# Editing a nanobody against an isomerase small subunit

A glutamate set between an arginine and a histidine marks this site on the isopropylmalate/citramalate isomerase small subunit of Methanocaldococcus jannaschii. Further along the surface lie more arginines and a helical patch rich in leucine and methionine.

Target: MRSIIKGRVWKFGNNVDTDAILPARYLVYTKPEELAQFVMTGADPDFPKKVKPGDIIVGGKNFGCGSSREHAPLGLKGAGISCVIAESFARIFYRNAINVGLPLIECKGISEKVNEGDELEVNLETGEIKNLTTGEVLKGQKLPEFMMEILEAGGLMPYLKKKMAESQ

Starting nanobody: QVQLVESGGGMVQPGGSLRLSCAASGFTFDTIRMSWVRRAPGKGPEWVSDIDANGDFAYYADSVKGRFTISRDNAKNTLYLQMNSLKPEDTALYYCVKVELGPEGVDESWGQGTQVTVSS

The predicted pose of the binder on its target:
Amino acid sequence: MRSIIKGRVWKFGNNVDTDAILPARYLVYTKPEELAQFVMTGADPDFPKKVKPGDIIVGGKNFGCGSSREHAPLGLKGAGISCVIAESFARIFYRNAINVGLPLIECKGISEKVNEGDELEVNLETGEIKNLTTGEVLKGQKLPEFMMEILEAGGLMPYLKKKMAESQ
Amino acid sequence: QVQLVESGGGMVQPGGSLRLSCAASGFTFDTIRMSWVRRAPGKGPEWVSDIDANGDFAYYADSVKGRFTISRDNAKNTLYLQMNSLKPEDTALYYCVKVELGPEGVDESWGQGTQVTVSS
């Protein structure tokens, strides 16, 4: 995956917690395809029926708060979410998302500049976000090179396996 | 200081079992993904298994899937690897590895390893 994403926006507010992203009753599931059936149902019960691969989630402040569990970002990836853009992320959610290979961009002002259903083009390497619906361009926080390598490998463990093979 | 101390290795016959332990200290164990990595004689490191911070997701190399089980006890700051149906090709030095995704890069800490030898 290098590094240009296009997708339709699903917009949510501040403090979208891991229970909104993946309600606790679904934590018994551990496969991405199982979890994908239930993502965002804490905020929109019909989201799994409406989401399409490549779609983008836009959130407000503190996206992913509440829990250290990997289920939420893994389920979002399993549902085909191409990245999450938010005003800010809970630190543990951010780490877990990168660990499972879900791209994230922190972008102050994103809530004011995009609406539900807008089409975005996102450059993960530069942090540039083009709103193709409105023509507006925003600058998010670009991912460090090592995080891009992790995402390209599909997550932290695929990345480490690759690094171990290269050190021989 | 991060310390990872593996134990439980030894010599076993093919088909046997061993349980490896890794005692962890110097960091907040229950927030960190942990891994087992092995190095067979004359070979480079091979990832064996990893487990998320809460113990909800366990992953395995194809060569050990169905035979090995990773687990953790966060109350005791201990990582485990239950190894069943051992084969001669499982002979290796087994390392407990802490991997942390930091803001500036990936931080790795390795234990000294515990030797597992599978032979008749």
């Amino acid at each position: 995956m290098r590094s240009i994403i296009k997708g339709r926006v699903w917009k949510f507010g501040n403090n979208v917690d891991t229970d909104a992203i993946l309600p606790a009753r679904y934590l018994v599931y551990t496969k991405p395809e199982e979890l994908a059936q239930f993502v965002m149902t804490g905020a929109d019960p019909d989201f799994p029926k409406k989401v399409k691969p490549g779609d983008i989630i836009v959130g407000g402040k503190n996206f992913g708060c509440g829990s250290s569990r990997e289920h939420a970002p893994l389920g979002l990836k399993g549902a085909g979410i191409s990245c999450v853009i938010a005003e800010s992320f809970a630190r543990i959610f951010y780490r877990n998302a990168i660990n499972v290979g879900l791209p994230l961009i922190e972008c102050k002002g994103i809530s004011e500049k995009v609406n539900e259903g807008d089409e975005l083009e996102v450059n993960l390497e530069t942090g540039e976000i083009k709103n193709l619906t409105t023509g507006e361009v925003l600058k998010g926080q670009k991912l460090p090179e090592f995080m891009m390598e992790i995402l390209e490998a599909g997550g932290l463990m695929p990345y480490l396996k690759k690094k171990m093979a290269e050190s021989q | 200081q991060v310390q990872l101390v593996e134990s439980g290795g030894g010599m076993v016959q093919p088909g046997g079992s061993l349980r490896l332990s890794c005692a962890a200290s110097g960091f907040t164990f229950d927030t960190i993904r942990m891994s087992w990595v092995r190095r067979a004689p004359g070979k480079g490191p091979e990832w064996v298994s990893d487990i998320d911070a809460n113990g909800d997701f366990a992953y395995y190399a194809d060569s050990v899937k169905g035979r090995f089980t990773i687990s953790r006890d966060n109350a005791k700051n201990t990582l485990y690897l239950q190894m069943n149906s051992l084969k001669p090709e499982d002979t290796a030095l087994y390392y407990c590895v802490k991997v942390e995704l930091g803001p500036e890069g990936v931080d790795e800490s390795w234990g000294q390893g515990t030797q597992v030898t599978v032979s008749s």

All structures and binding effects here are computed predictions, not experimental findings. Numbering runs sequentially along each chain, without an antibody scheme.

At the start, binder Arg33 and Asp56 form salt bridges with target Glu70 and Arg69, respectively. Binder Phe57 rests against target Thr30, Glu70, His71 and Leu74, while CDR3 and the framework cover the hydrophobic helices. Each trial edits the best binder so far, called the reference.

1. Once asparagine 54 to glutamate and glutamate 104 to tyrosine are in the sequence, predicted affinity is about unchanged. In CDR2, Asn54 only grazes target Ser68 and Arg69, whereas Glu54 hydrogen-bonds to the serine and lies against the arginine. Position 104 in CDR3 stays at the fringe of target Phe146. The closer contacts bring no net gain, and the starting design remains the reference.

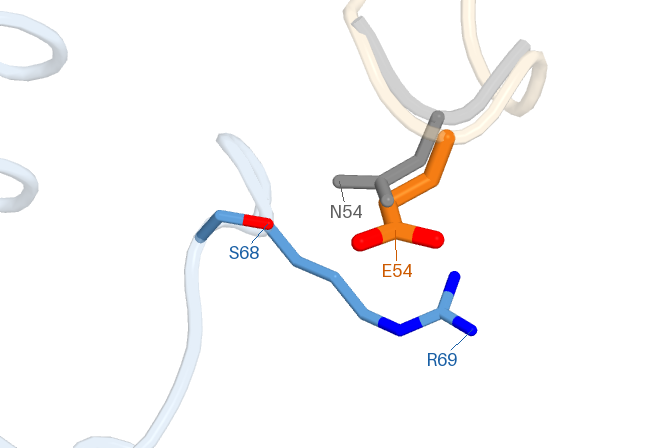
Asparagine 54 to glutamate beside target Ser68 and Arg69, with the old side chain gray, the new one orange and target residues blue. These views use one predicted model apiece and draw its polar contacts as dashes; a bond that most other predictions lack is treated as absent in the text.

2. Upon editing arginine 33 to threonine and valine 106 to tryptophan, the complex is predicted to form far less readily. In the reference, CDR1 Arg33 pairs with target Glu70 and touches Met157, while CDR3 Val106 meets target Leu156. The variant cannot be placed reliably. A lost charge pair or crowding by the indole could be responsible, and both edits are dropped.

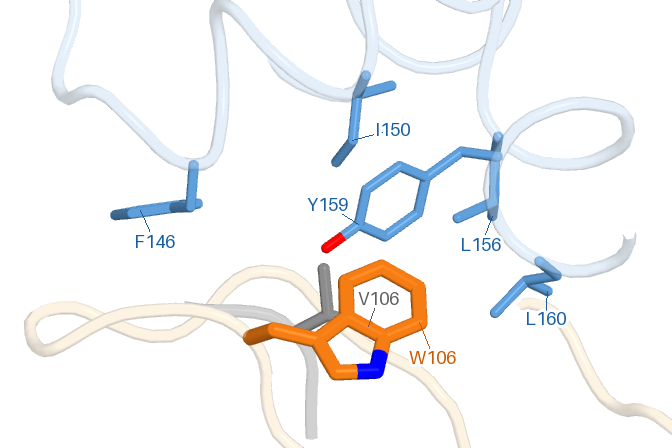
Valine 106 to tryptophan, with target Phe146, Ile150, Leu156, Tyr159 and Leu160.

3. As for asparagine 54 to histidine with aspartate 56 to glutamate, this binder is expected to bind much like the reference. His54 gains a hydrogen bond to target Ser68 and leans on Arg69. Glu56, also in CDR2, preserves the salt bridge to target Arg69 and the contact with His71, so the longer acid appears to do the same job. Neither edit is kept.

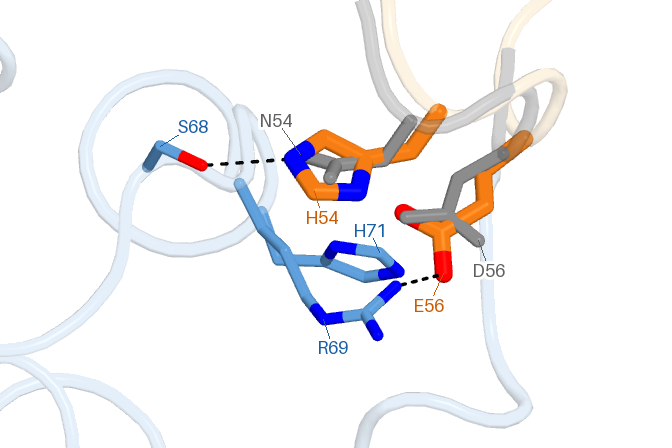
Aspartate 56 to glutamate and asparagine 54 to histidine, with target Ser68, Arg69 and His71.

4. Introducing glycine 102 to leucine and glutamate 108 to leucine into CDR3 increases predicted affinity. Leu102, like the glycine, only brushes target Phe146 and Met147, and position 108 gives up its faint contact with target Leu160. Elsewhere, framework Trp47 gains target Leu160 and Met164, while binder Arg33 loses target Met157 and binder Val99 loses target Leu156. The edited residues' own contacts do not explain the gain. Both edits enter the reference.

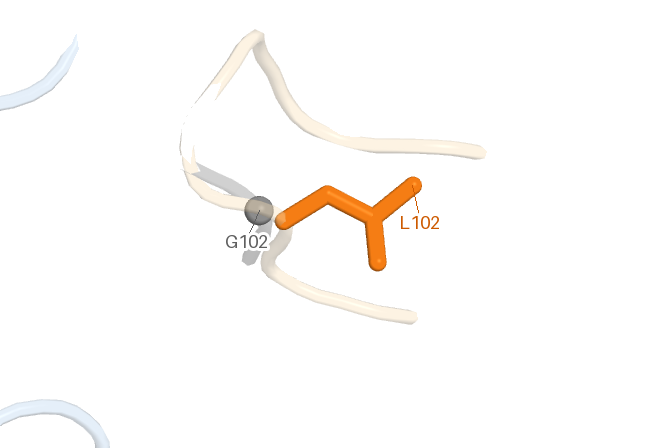
Glycine 102 to leucine, with no target residue near enough to draw.

5. For leucine 102 to glutamate with proline 103 to glutamate, modelled affinity is essentially unaltered. Both CDR3 positions remain peripheral, near target Phe146, and neither acid forms a salt bridge, although Glu102 approaches target Arg95. This suggests that position 102 need not be hydrophobic. The reference stands.

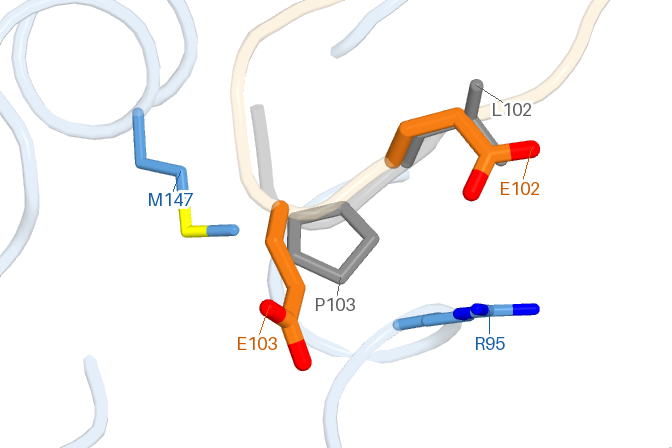
Leucine 102 to glutamate and proline 103 to glutamate, with target Arg95 and Met147.

6. Once aspartate 52 to lysine and leucine 102 to tyrosine are in place, predicted affinity is far lower. CDR2 Asp52 sits near the like-charged target Glu70, so lysine might seem a natural partner, yet no dependable bound arrangement emerges. Target Arg69 and Arg95 may repel the lysine, or tyrosine may fit poorly where Leu102 made only light contact. Both edits are discarded.

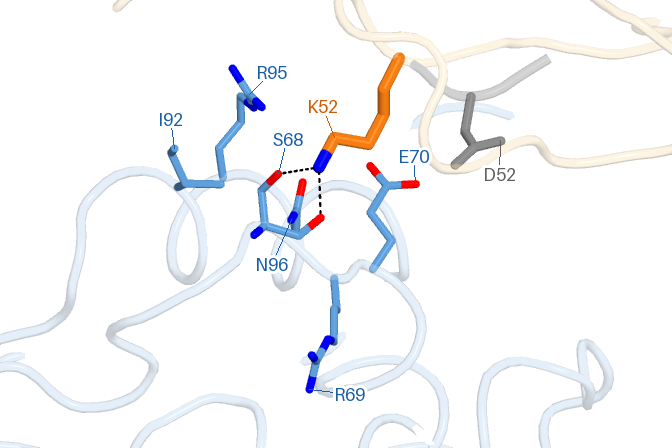
Aspartate 52 to lysine, with target residues including Arg69, Glu70 and Arg95.

7. Upon editing arginine 33 to tryptophan and serine 35 to tyrosine in CDR1, the complex is expected to form much less readily. Trp33 hydrogen-bonds to target Glu70 and touches Asn99, but the salt bridge is gone. Tyr35 reaches target Leu160, where the serine only skimmed Met157, and framework Pro45 and Trp47 both lose target Met164. Lost charge pairing would fit trial 2, though added bulk may also displace the framework. The reference is retained.

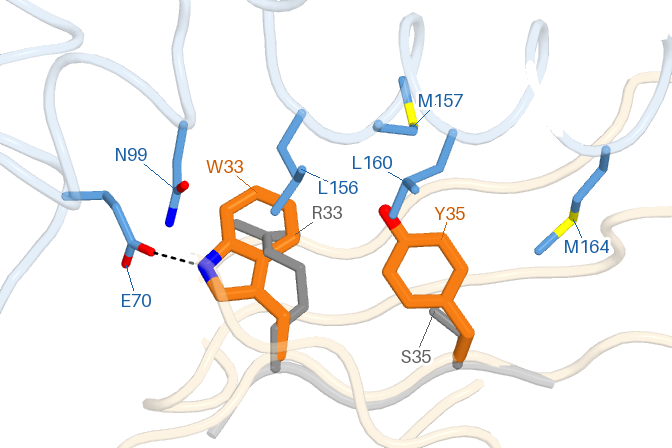
Arginine 33 to tryptophan and serine 35 to tyrosine, with target residues including Glu70, Asn99, Met157 and Leu160.

8. As for aspartate 56 to tryptophan with leucine 101 to glutamine, computed binding roughly matches the reference. Trp56 loses the salt bridge but lies against target Arg69 and His71. In CDR3, Gln101 keeps target Arg95 and trades Ile98 and Phe146 for a hydrogen bond to Asn99. The whole binder shifts, so neither edit can be assumed neutral alone. Neither is carried forward.

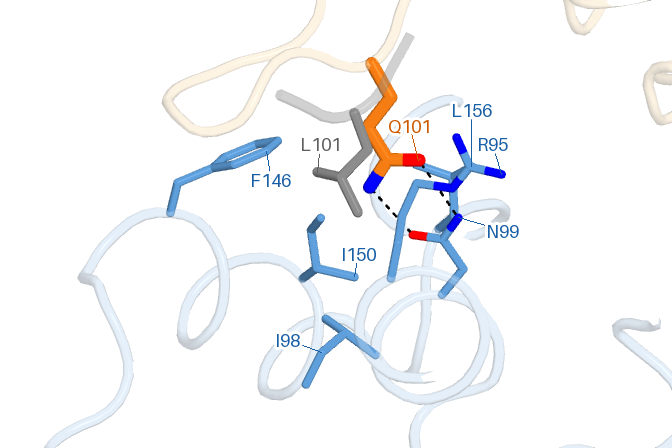
Leucine 101 to glutamine, with target residues including Arg95, Ile98, Asn99 and Phe146.

9. Introducing aspartate 56 to alanine and tyrosine 59 to leucine into CDR2 slightly decreases predicted affinity. Ala56 loses the salt bridge to target Arg69 and scarcely reaches His71. Leu59 sits more firmly on target Met157 than the tyrosine does, so the loss at position 56 is the likelier cause. The reference is unchanged.

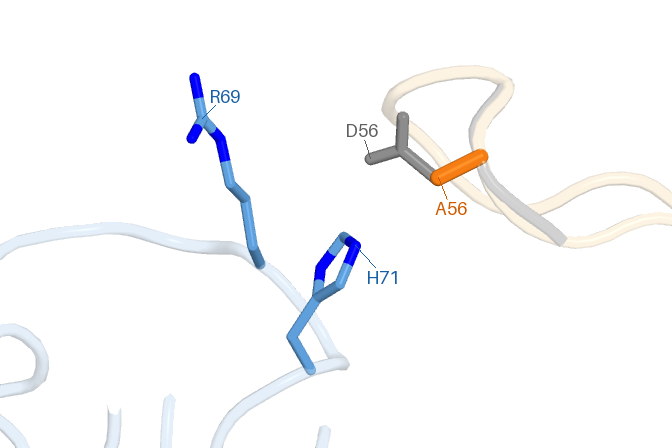
Aspartate 56 to alanine, with target Arg69 and His71.

10. For aspartate 50 to leucine with tyrosine 59 to arginine, modelled affinity is severely compromised. Position 50 extends its contact from target Met157 to Leu156 and Leu160, and Arg59 settles against that same methionine. This added packing does not explain the drop. Possibly, removing an acid and adding a base in CDR2 upsets the charge balance around binder Arg33. Both edits are dropped.

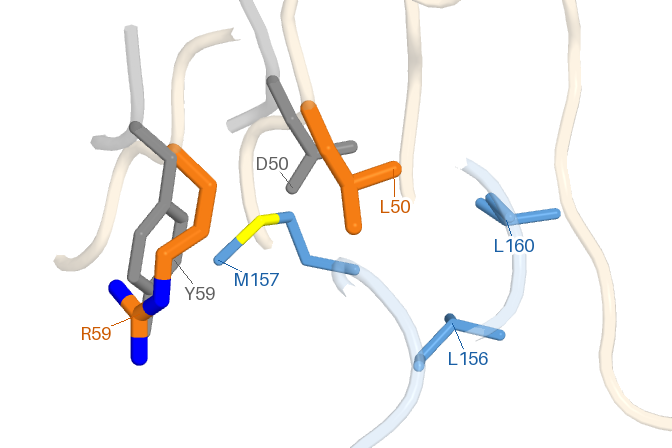
Aspartate 50 to leucine and tyrosine 59 to arginine, with target Leu156, Met157 and Leu160.

11. Once asparagine 54 to histidine and glutamate 104 to serine are in the sequence, predicted affinity is slightly higher. His54 replaces glancing contacts with a hydrogen bond to target Ser68 and packing against Ser68 and Arg69. Ser104, like the glutamate, hardly meets target Phe146. Histidine brings no gain with a different partner edit in trial 3, so the credit remains unassigned. Both edits join the reference.

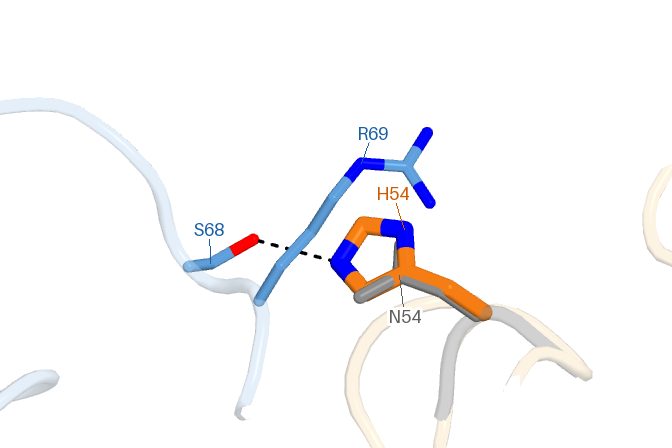
Asparagine 54 to histidine, with target Ser68 and Arg69.

12. Upon editing alanine 58 to threonine and proline 103 to aspartate, the complex is predicted to form slightly more readily. CDR2 position 58 has no lasting target contact either way. Pro103 only grazes target Pro144, Phe146 and Met147, whereas Asp103 forms salt bridges with target Arg91 and Arg95. These pairs, which Glu103 does not make in trial 5, plausibly explain the gain, though the aspartate is not tested alone. Both edits are carried forward.

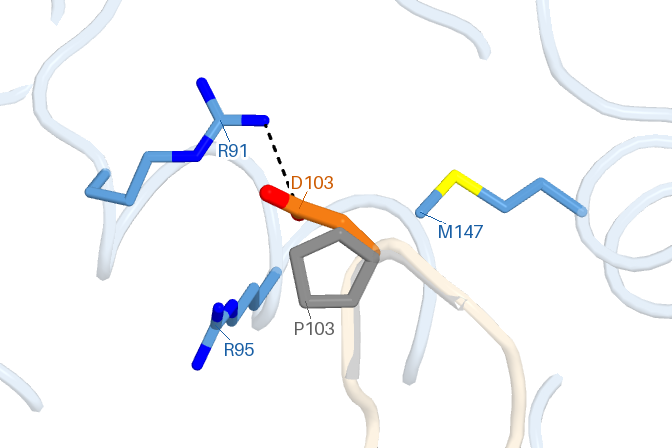
Proline 103 to aspartate, with target Arg91, Arg95 and Met147.

13. As for aspartate 56 to threonine with serine 104 to tyrosine, the binder is expected to hold the target slightly more loosely. Thr56 keeps target His71 but loses Arg69, and Tyr104 remains marginal to target Phe146. Binder Asp103 also loses its bridge to target Arg95. Weaker charge pairing would echo trial 9. The reference stands.

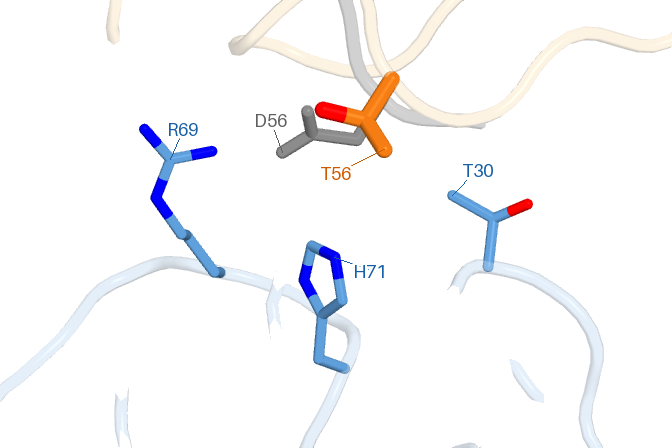
Aspartate 56 to threonine, with target Thr30, Arg69 and His71.

14. Introducing histidine 54 to glutamate and valine 99 to isoleucine leaves predicted affinity about unchanged. Glu54 exchanges the hydrogen bond to target Ser68 for a salt bridge with Arg69. In CDR3, the larger Ile99 presses on target Met157 and Leu160, where valine only brushes Leu156 and Leu160, but binder Tyr59 loses target Met157. The trades appear to cancel, and neither edit is kept.

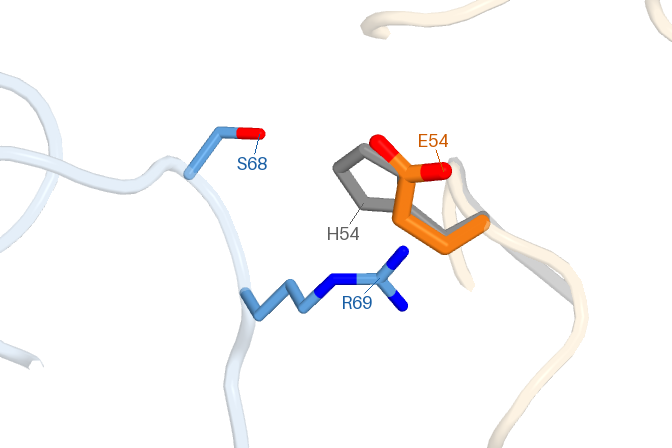
Histidine 54 to glutamate, with target Ser68 and Arg69.

The best design is that of trial 12, differing from the start by His54, Thr58, Leu102, Asp103, Ser104 and Leu108. It is predicted to bind far better than the starting nanobody, with a confidently modelled interface.

Final nanobody: QVQLVESGGGMVQPGGSLRLSCAASGFTFDTIRMSWVRRAPGKGPEWVSDIDAHGDFTYYADSVKGRFTISRDNAKNTLYLQMNSLKPEDTALYYCVKVELLDSGVDLSWGQGTQVTVSS

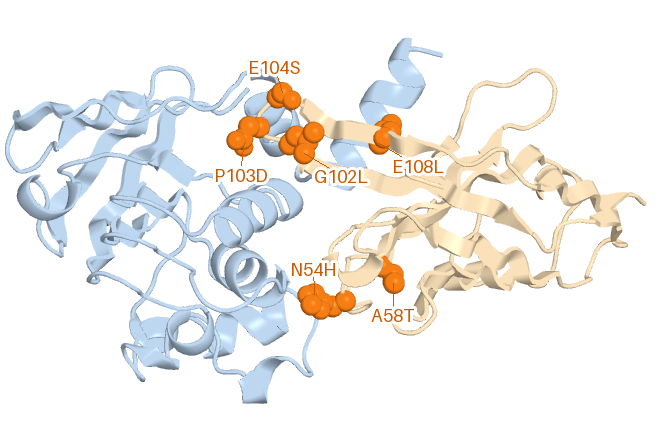
The final complex, with the target pale blue, the binder pale orange and side chains that differ from the start as orange spheres.

The predictions favor a binder that matches the target's charges while covering its hydrophobic helices. That means arginine at binder position 33 for target Glu70, aspartate at 103 for target Arg91 and Arg95, and a side chain at 56 that reaches target Arg69, most simply an acid. Histidine or glutamate at binder position 54 suits the same target loop. Packing comes from binder Phe57 near target His71 and Leu74, binder Leu101 near target Ile98 and Phe146, and binder Val106 on target Leu156 and Leu160. Framework Pro45, Trp47 and Trp110 gather around target Met164, and binder Asp50 and Tyr59 meet target Met157.

The predictions mildly disfavor small neutral residues at binder position 56. The largest predicted losses accompany replacing Arg33 while adding bulk at 35 or 106, pairing Lys52 with Tyr102, and pairing Leu50 with Arg59. These binder combinations are best avoided, even where they add contacts.